Student: This site centres on a helical glutamate that the nanobody's CDR2 gathers around. The target is a bacterial DUF3253 domain-containing protein: MPDSGKISSAIDELLAERNEGATICPSEVARALGGDTWRDLMQPVREVAAARAERGDLTVTRRGEGVDARNPGGPIRLGRPRPGP

The starting nanobody, numbered sequentially along its chain, is: QVQLVESGGGVVQAGGSLRLSCAASGSPFNELAMAWYRQAPGNVRRLVAAIFKSGSTKNYEDSVRGRFTISRDNAENTVSLQMNSLKPEDTAIYYCNVLYYRGDDDELYESWGQGTQVTVSS

Computed backbone of the complex, before any changes:
């Protein structure tokens, strides 16, 4: 089972390969790390995303609105934080 | 449209070493991660090791940690698996895998190699 640091690094790796402003879903992270057990990684990925969002290091949205990644209310998107003024 | 060509499999005595290689080619694509999977007779295909594009983020299945090393050569678009201290239970067909983004949509794509046999005799 990859640890939270490895999960956090995987999120950054995947976002770095997308255009600025693009988003990814937790399943992309889980599949890249977990192979045939990737579904067991879905909740750990959401927990890492939530912690990063609380620090301002990641955006988490559902239908374009900010949400808590730990909330099981449907699909979410992970994105790079917007550059500040 | 991404093609993967594996090499390096064979027969080796327990305790021995092998190095697998996989070269990726095809139309331009944004590779996200490459991996080795294996399938032993009668079992499902399972992850062995994955490596992300930077080369610094890697994930290993517990049973191979410390014995196998995944690495990549971005200039040659090649991923390798160095397998040391091989055991009979490592006997399997090893498959190369790539996850990539084509750039023309939001879909995550996956390609597999044909597989290379690794047989570890006791």
């Amino acid at each position: 089972m990859p640890d939270s640091g490895k999960i956090s690094s995987a999120i950054d790796e995947l976002l770095a390969e997308r255009n600025e402003g693009a988003t990814i879903c937790p399943s992309e992270v889980a599949r890249a790390l977990g192979g045939d057990t990737w579904r067991d990684l879905m909740q750990p990925v959401r927990e890492v995303a939530a912690a990063r969002a609380e620090r301002g290091d990641l955006t988490v949205t559902r239908r374009g609105e900010g949400v808590d990644a730990r909330n099981p209310g449907g699909p979410i998107r992970l994105g790079r934080p917007r550059p500040g003024p | 449209q991404v093609q993967l060509v594996e090499s390096g499999g064979g027969v080796v005595q327990a305790g021995g070493s092998l190095r697998l290689s996989c070269a990726a080619s095809g139309s331009p694509f944004n590779e996200l991660a490459m991996a080795w999977y294996r399938q032993a007779p009668g079992n499902v295909r399972r992850l062995v090791a994955a490596i992300f594009k930077s080369g610094s983020t890697k994930n290993y299945e517990d049973s191979v940690r410390g014995r196998f090393t995944i690495s990549r050569d971005n200039a040659e678009n090649t991923v390798s698996l160095q397998m040391n201290s091989l055991k009979p239970e490592d006997t399997a067909i090893y498959y190369c895998n790539v996850l990539y983004y084509r750039g023309d949509d939001d879909e995550l794509y996956e390609s597999w190699g044909q597989g290379t046999q690794v047989t570890v005799s006791s």

Tutor: That is the target's Glu13. All structures and binding changes here are computed, and none is confirmed by measurement.

Student: Is L108M predicted to bind more strongly or more weakly than the start?

Tutor: More strongly, so it becomes the current lead. Leu108 in CDR3 rests against the target's Glu28. Methionine keeps that contact and adds the target's Arg31, probably because its longer, flexible chain reaches the hydrocarbon stems of both.

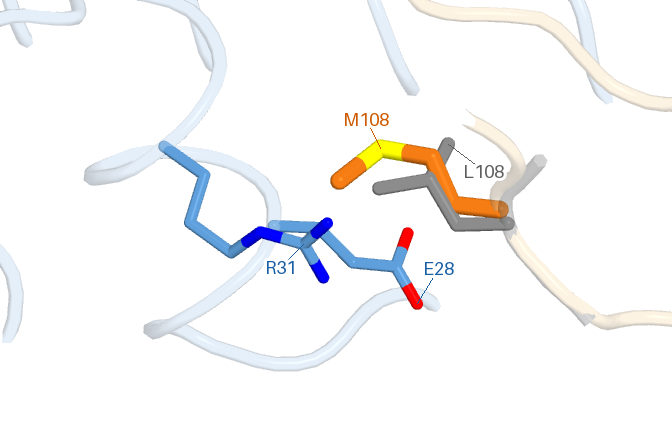
L108M beside the target's Glu28 and Arg31, with the old side chain gray, the new one orange and target residues blue. In every panel, a dashed line is a polar contact in that particular model; the text goes by what most predictions agree on, which may be fewer bonds.

Student: Would the predictions prefer T57I over the current lead?

Tutor: No, they favor the lead. Thr57 in CDR2 touches the target's Ser9 and hydrogen-bonds to Glu13. Isoleucine covers more of that helix, adding Lys6 and Ala10, but has no hydroxyl. Despite contacts gained in CDR3, the lost bond appears to matter more.

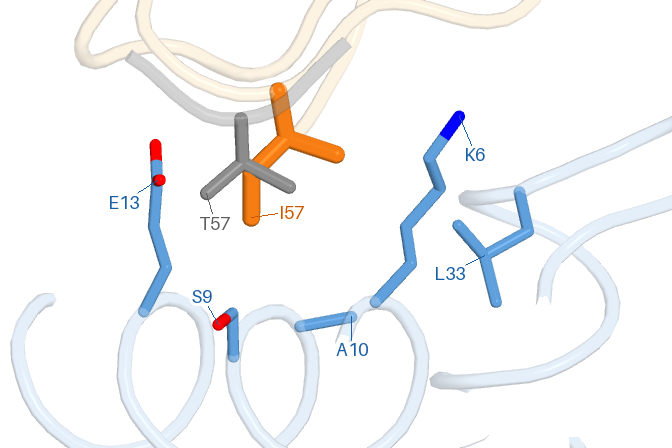
T57I with the target's Lys6, Ser9, Ala10 and Glu13.

Student: Is F52W expected to be better, worse or the same?

Tutor: Far worse, with no reliable bound arrangement. Phe52 in CDR2 nestles between helices, against the target's Ala10, Glu13, Leu14, Ala32 and Leu33. Tryptophan's double ring may be too big for that mostly nonpolar hollow.

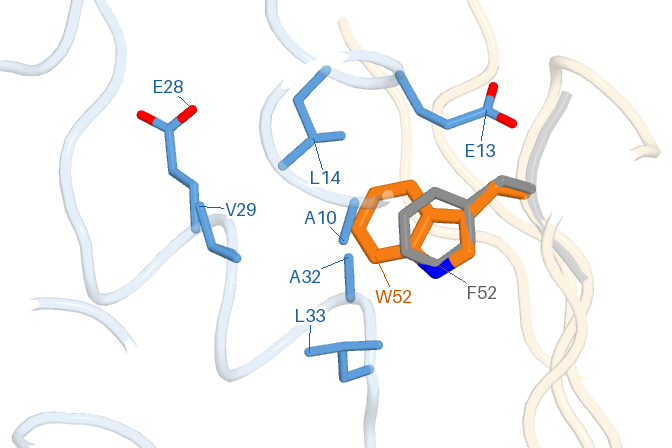
F52W laid onto the lead's pose, near the target's Ala10, Glu13, Leu14, Ala32 and Leu33.

Student: Does A50M make a better binder in the model?

Tutor: No, a much poorer one, which cannot be placed on the target with confidence. Ala50 in CDR2 only grazes the target's Ala32. That gap probably has no room for methionine.

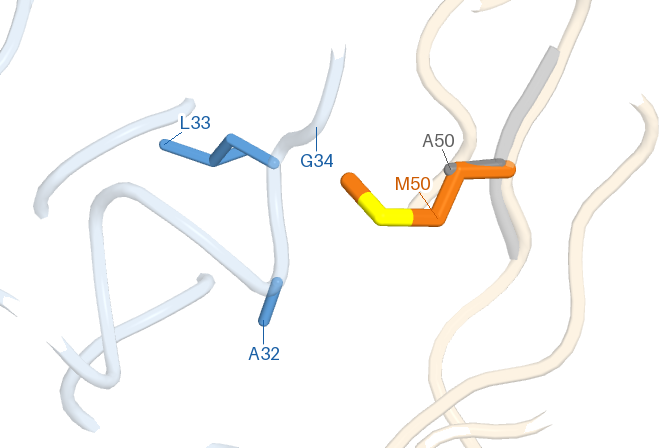
A50M laid onto the lead's pose, near the target's Ala32, Leu33 and Gly34.

Student: With F52M, would the modelled binder hold on more firmly?

Tutor: No, less firmly. Methionine keeps the target's Ala10, Glu13 and Leu14 but loses Ala32 and Leu33, and nearby contacts shift. Taken with tryptophan, this suggests phenylalanine has the size and shape to span both helices.

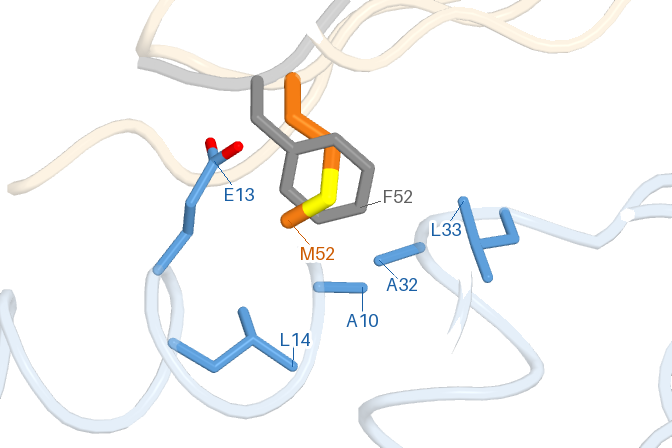
F52M with the target's Ala10, Glu13, Leu14, Ala32 and Leu33.

Student: Is S54T a stronger or weaker binder by prediction?

Tutor: Weaker. Ser54 in CDR2 hydrogen-bonds to the target's Glu13 through both backbone and side chain. Threonine preserves this and adds some packing against Glu13, so the contacts don't explain the drop.

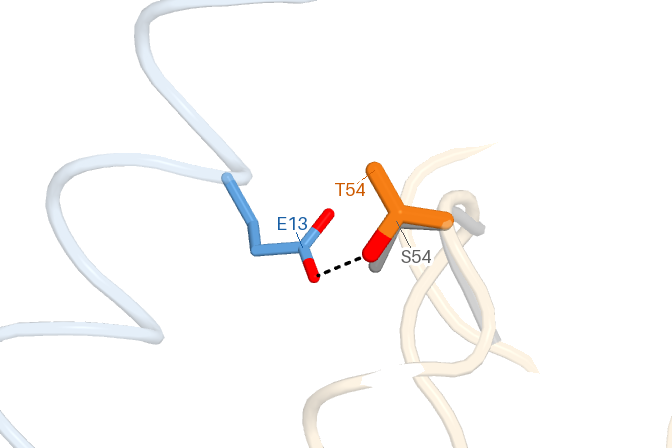
S54T next to the target's Glu13.

Student: Would E31K be preferred for engaging the target?

Tutor: No, neither is predicted to bind better. Glu31 in CDR1 just brushes the target's Glu17. Reversing the charge might seem helpful beside an acid, but lysine finds no lasting partner.

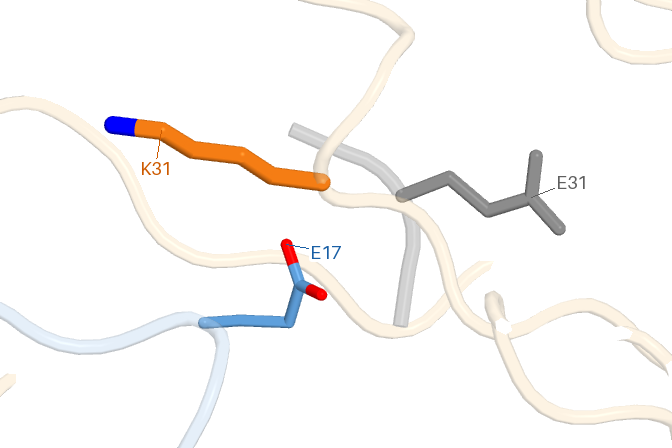
E31K near the target's Glu17.

Student: Does Y101H come out better, worse or the same?

Tutor: About the same in predicted binding, so the lead stays. In the lead, Tyr101 in CDR3 lies against the target's Arg18 and hydrogen-bonds to it and to Glu28. The shorter histidine keeps the Arg18 interactions and drops Glu28, suggesting that this neutral bond contributes little.

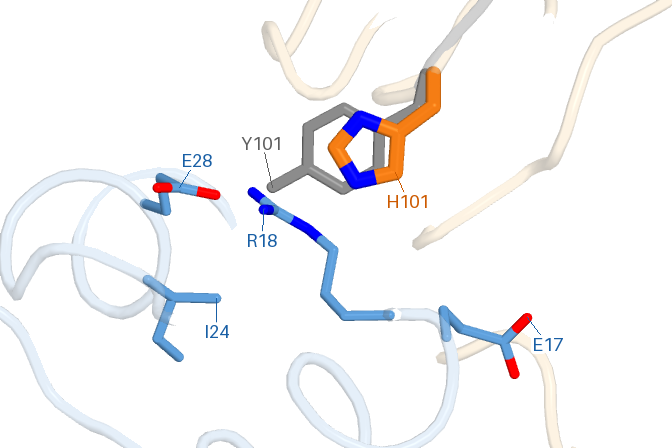
Y101H with the target's Arg18 and Glu28.

Student: Is the L32G variant expected to be a better binder?

Tutor: No, it is far poorer, and no trustworthy complex emerges. Leu32 in CDR1 covers the target's Leu14 and Glu17. Glycine removes that nonpolar cover and may also loosen the loop.

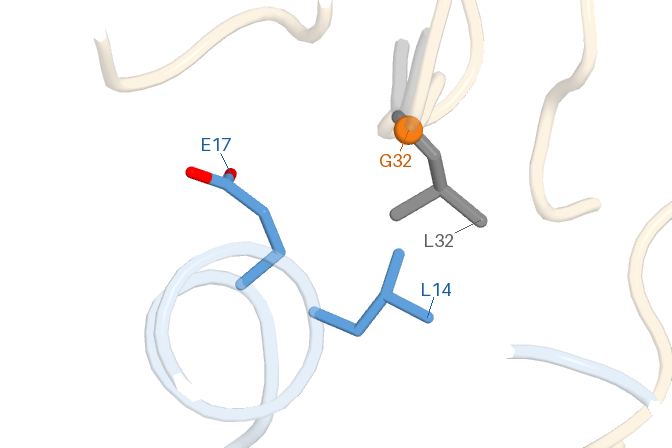
L32G laid onto the lead's pose, beside the target's Leu14 and Glu17.

Student: Would K53I tighten the predicted hold?

Tutor: No, it loosens it greatly, leaving the binder's placement uncertain. Lys53 in CDR2 lies along the target's Glu17 and forms a salt bridge with it. Isoleucine cannot pair with that charge, which is the likely cost.

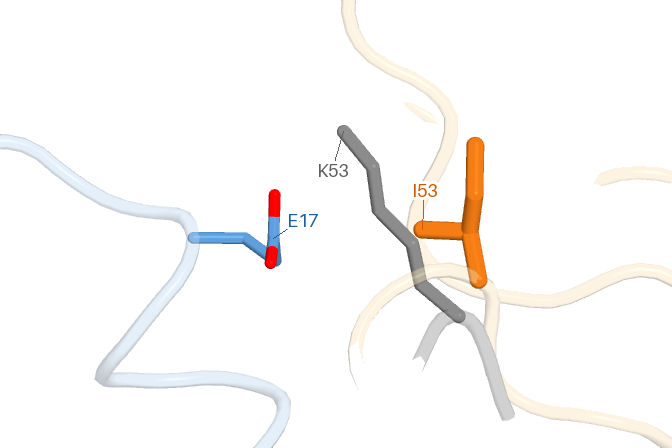
K53I beside the target's Glu17.

Student: Is Y101R computed to be stronger or weaker?

Tutor: Stronger, and it becomes the current lead, keeping Met108. Arginine still leans on the target's Arg18 and replaces tyrosine's hydrogen bond to Glu28 with a salt bridge. The binder's Asp104 also gains hydrogen bonds to the target's Arg18 and Asn19. Together these seem to outweigh having like charges close together. Histidine, which offers no such bridge, brings no gain.

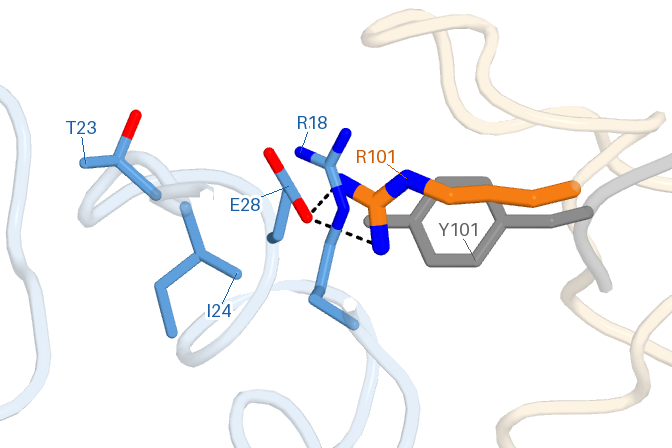
Y101R with the target's Arg18, Thr23, Ile24 and Glu28.

Student: Would the model prefer D106G over this new lead?

Tutor: No, they are level, and the lead stays. Asp106 in CDR3 forms salt bridges with the target's Arg18 and Arg77. Glycine gives these up, and the binder's Asp104 loses its hydrogen bonds. New contacts, from the binder's Tyr37 to the target's Gly35 and from Asn59 to the target's Pro2, may compensate, or these bridges may be worth little.

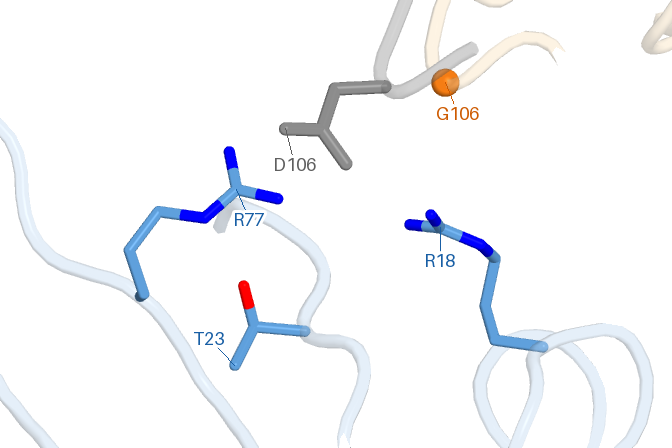
D106G with the target's Arg18, Thr23 and Arg77.

Student: Is N59T better, worse or the same for predicted binding?

Tutor: Much worse. Asn59 in CDR2 touches the target's Lys6 and hydrogen-bonds to the backbone of Leu33. Threonine keeps Lys6 but loses the bond, probably because it is too short. The binder's Asp104 also loses its backbone bond to Arg18.

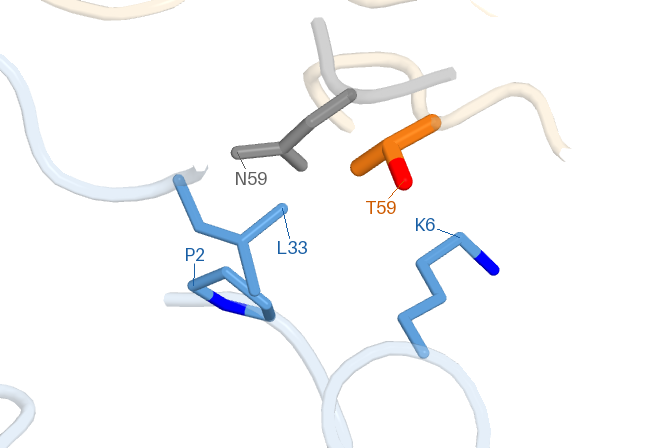
N59T with the target's Pro2, Lys6 and Leu33.

Student: Does L99M give a better binder in the calculations?

Tutor: No, they are on par, so Leu99 stays. In the lead, this CDR3 residue sits against the target's Ala32. Methionine adds Arg31, which also gains a salt bridge from the binder's Glu110. The extra contacts bring no evident benefit, and either nonpolar side chain seems to serve.

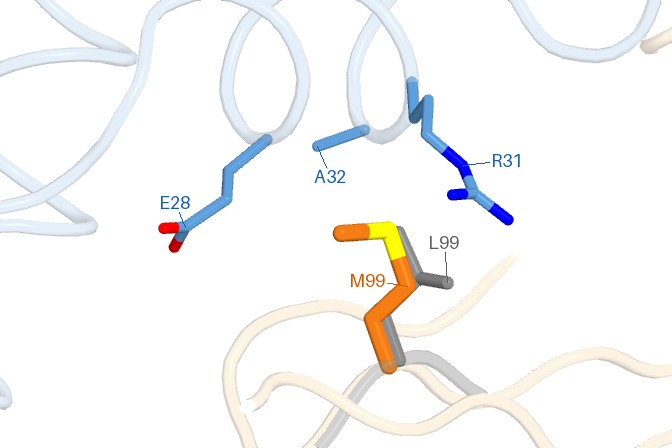
L99M with the target's Glu28, Arg31 and Ala32.

Student: With K53L, is the binder expected to grip more firmly?

Tutor: No, far less firmly. Leucine loses both the packing and the salt bridge with the target's Glu17, and only skims Glu13. The framework's Arg46 also loses its bridge to the target's Asp36. Leucine and isoleucine fare alike, which points to the missing positive charge and reach.

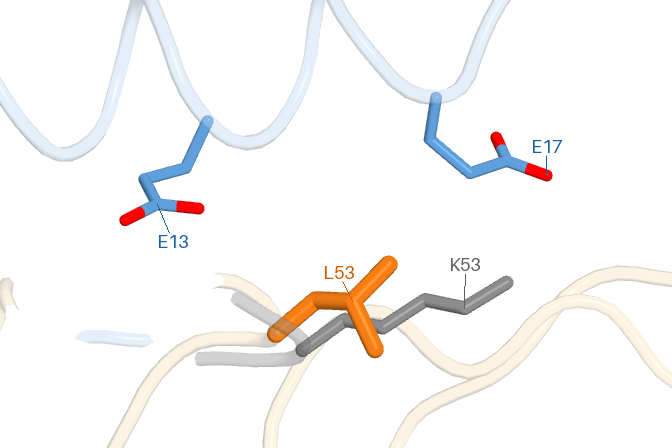
K53L near the target's Glu13 and Glu17.

Student: Is D105I predicted to be stronger or weaker?

Tutor: Neither, so the lead stays. Asp105 in CDR3 hardly meets the target's Arg18, and isoleucine makes no consistent contact, so this position probably faces solvent. The binder's Asp106 comes near the like-charged Glu28 of the target, and Asn59 picks up Pro2, with no apparent net effect.

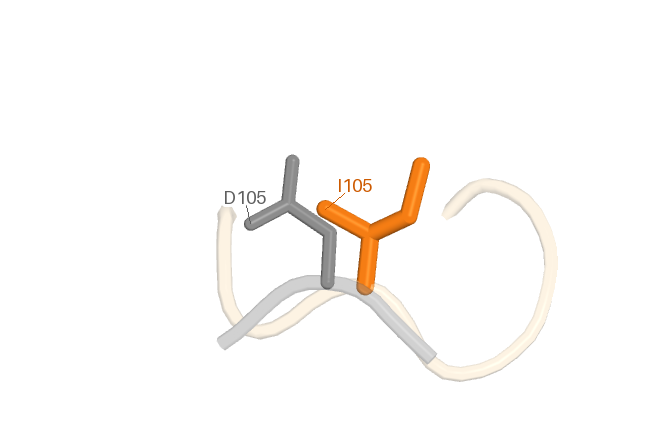
D105I, with no target residue close enough to be drawn.

Student: Which design is best overall?

Tutor: L108M+Y101R, predicted to bind far better than the start, though its modelled interface is only moderately certain. Its sequence is: QVQLVESGGGVVQAGGSLRLSCAASGSPFNELAMAWYRQAPGNVRRLVAAIFKSGSTKNYEDSVRGRFTISRDNAENTVSLQMNSLKPEDTAIYYCNVLYRRGDDDEMYESWGQGTQVTVSS

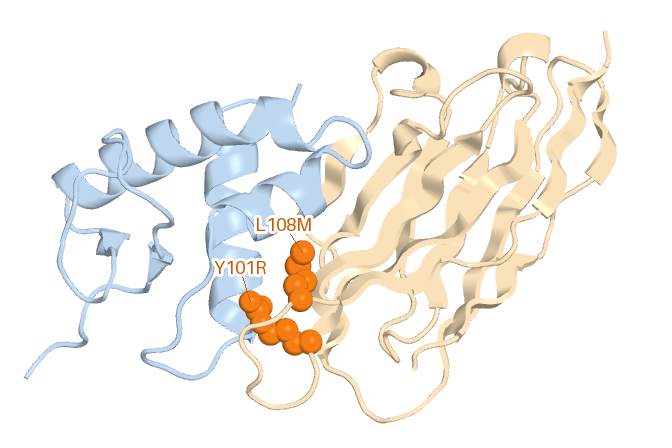
The final complex, with the target pale blue, the binder pale orange and the side chains changed by L108M+Y101R as orange spheres.

Student: What does this target want from a binder?

Tutor: The predictions favor a closely fitted core in CDR1 and CDR2. Binder position 52 wants phenylalanine between the target's helices, 32 wants leucine over Leu14, and 50 should stay small. Around them, the favored polar partners are Lys53 for the target's Glu17, Ser54 and Thr57 for Glu13, and Asn59 for the Leu33 backbone.

In CDR3, the predictions favor arginine at 101 to pair with the target's Glu28, and methionine at 108 to lie along Glu28 and Arg31. Binder positions 31, 99, 105 and 106 tolerate the changes tried. They argue against crowding or hollowing out the core, and against trading its hydrogen bonds or salt bridge for nonpolar packing.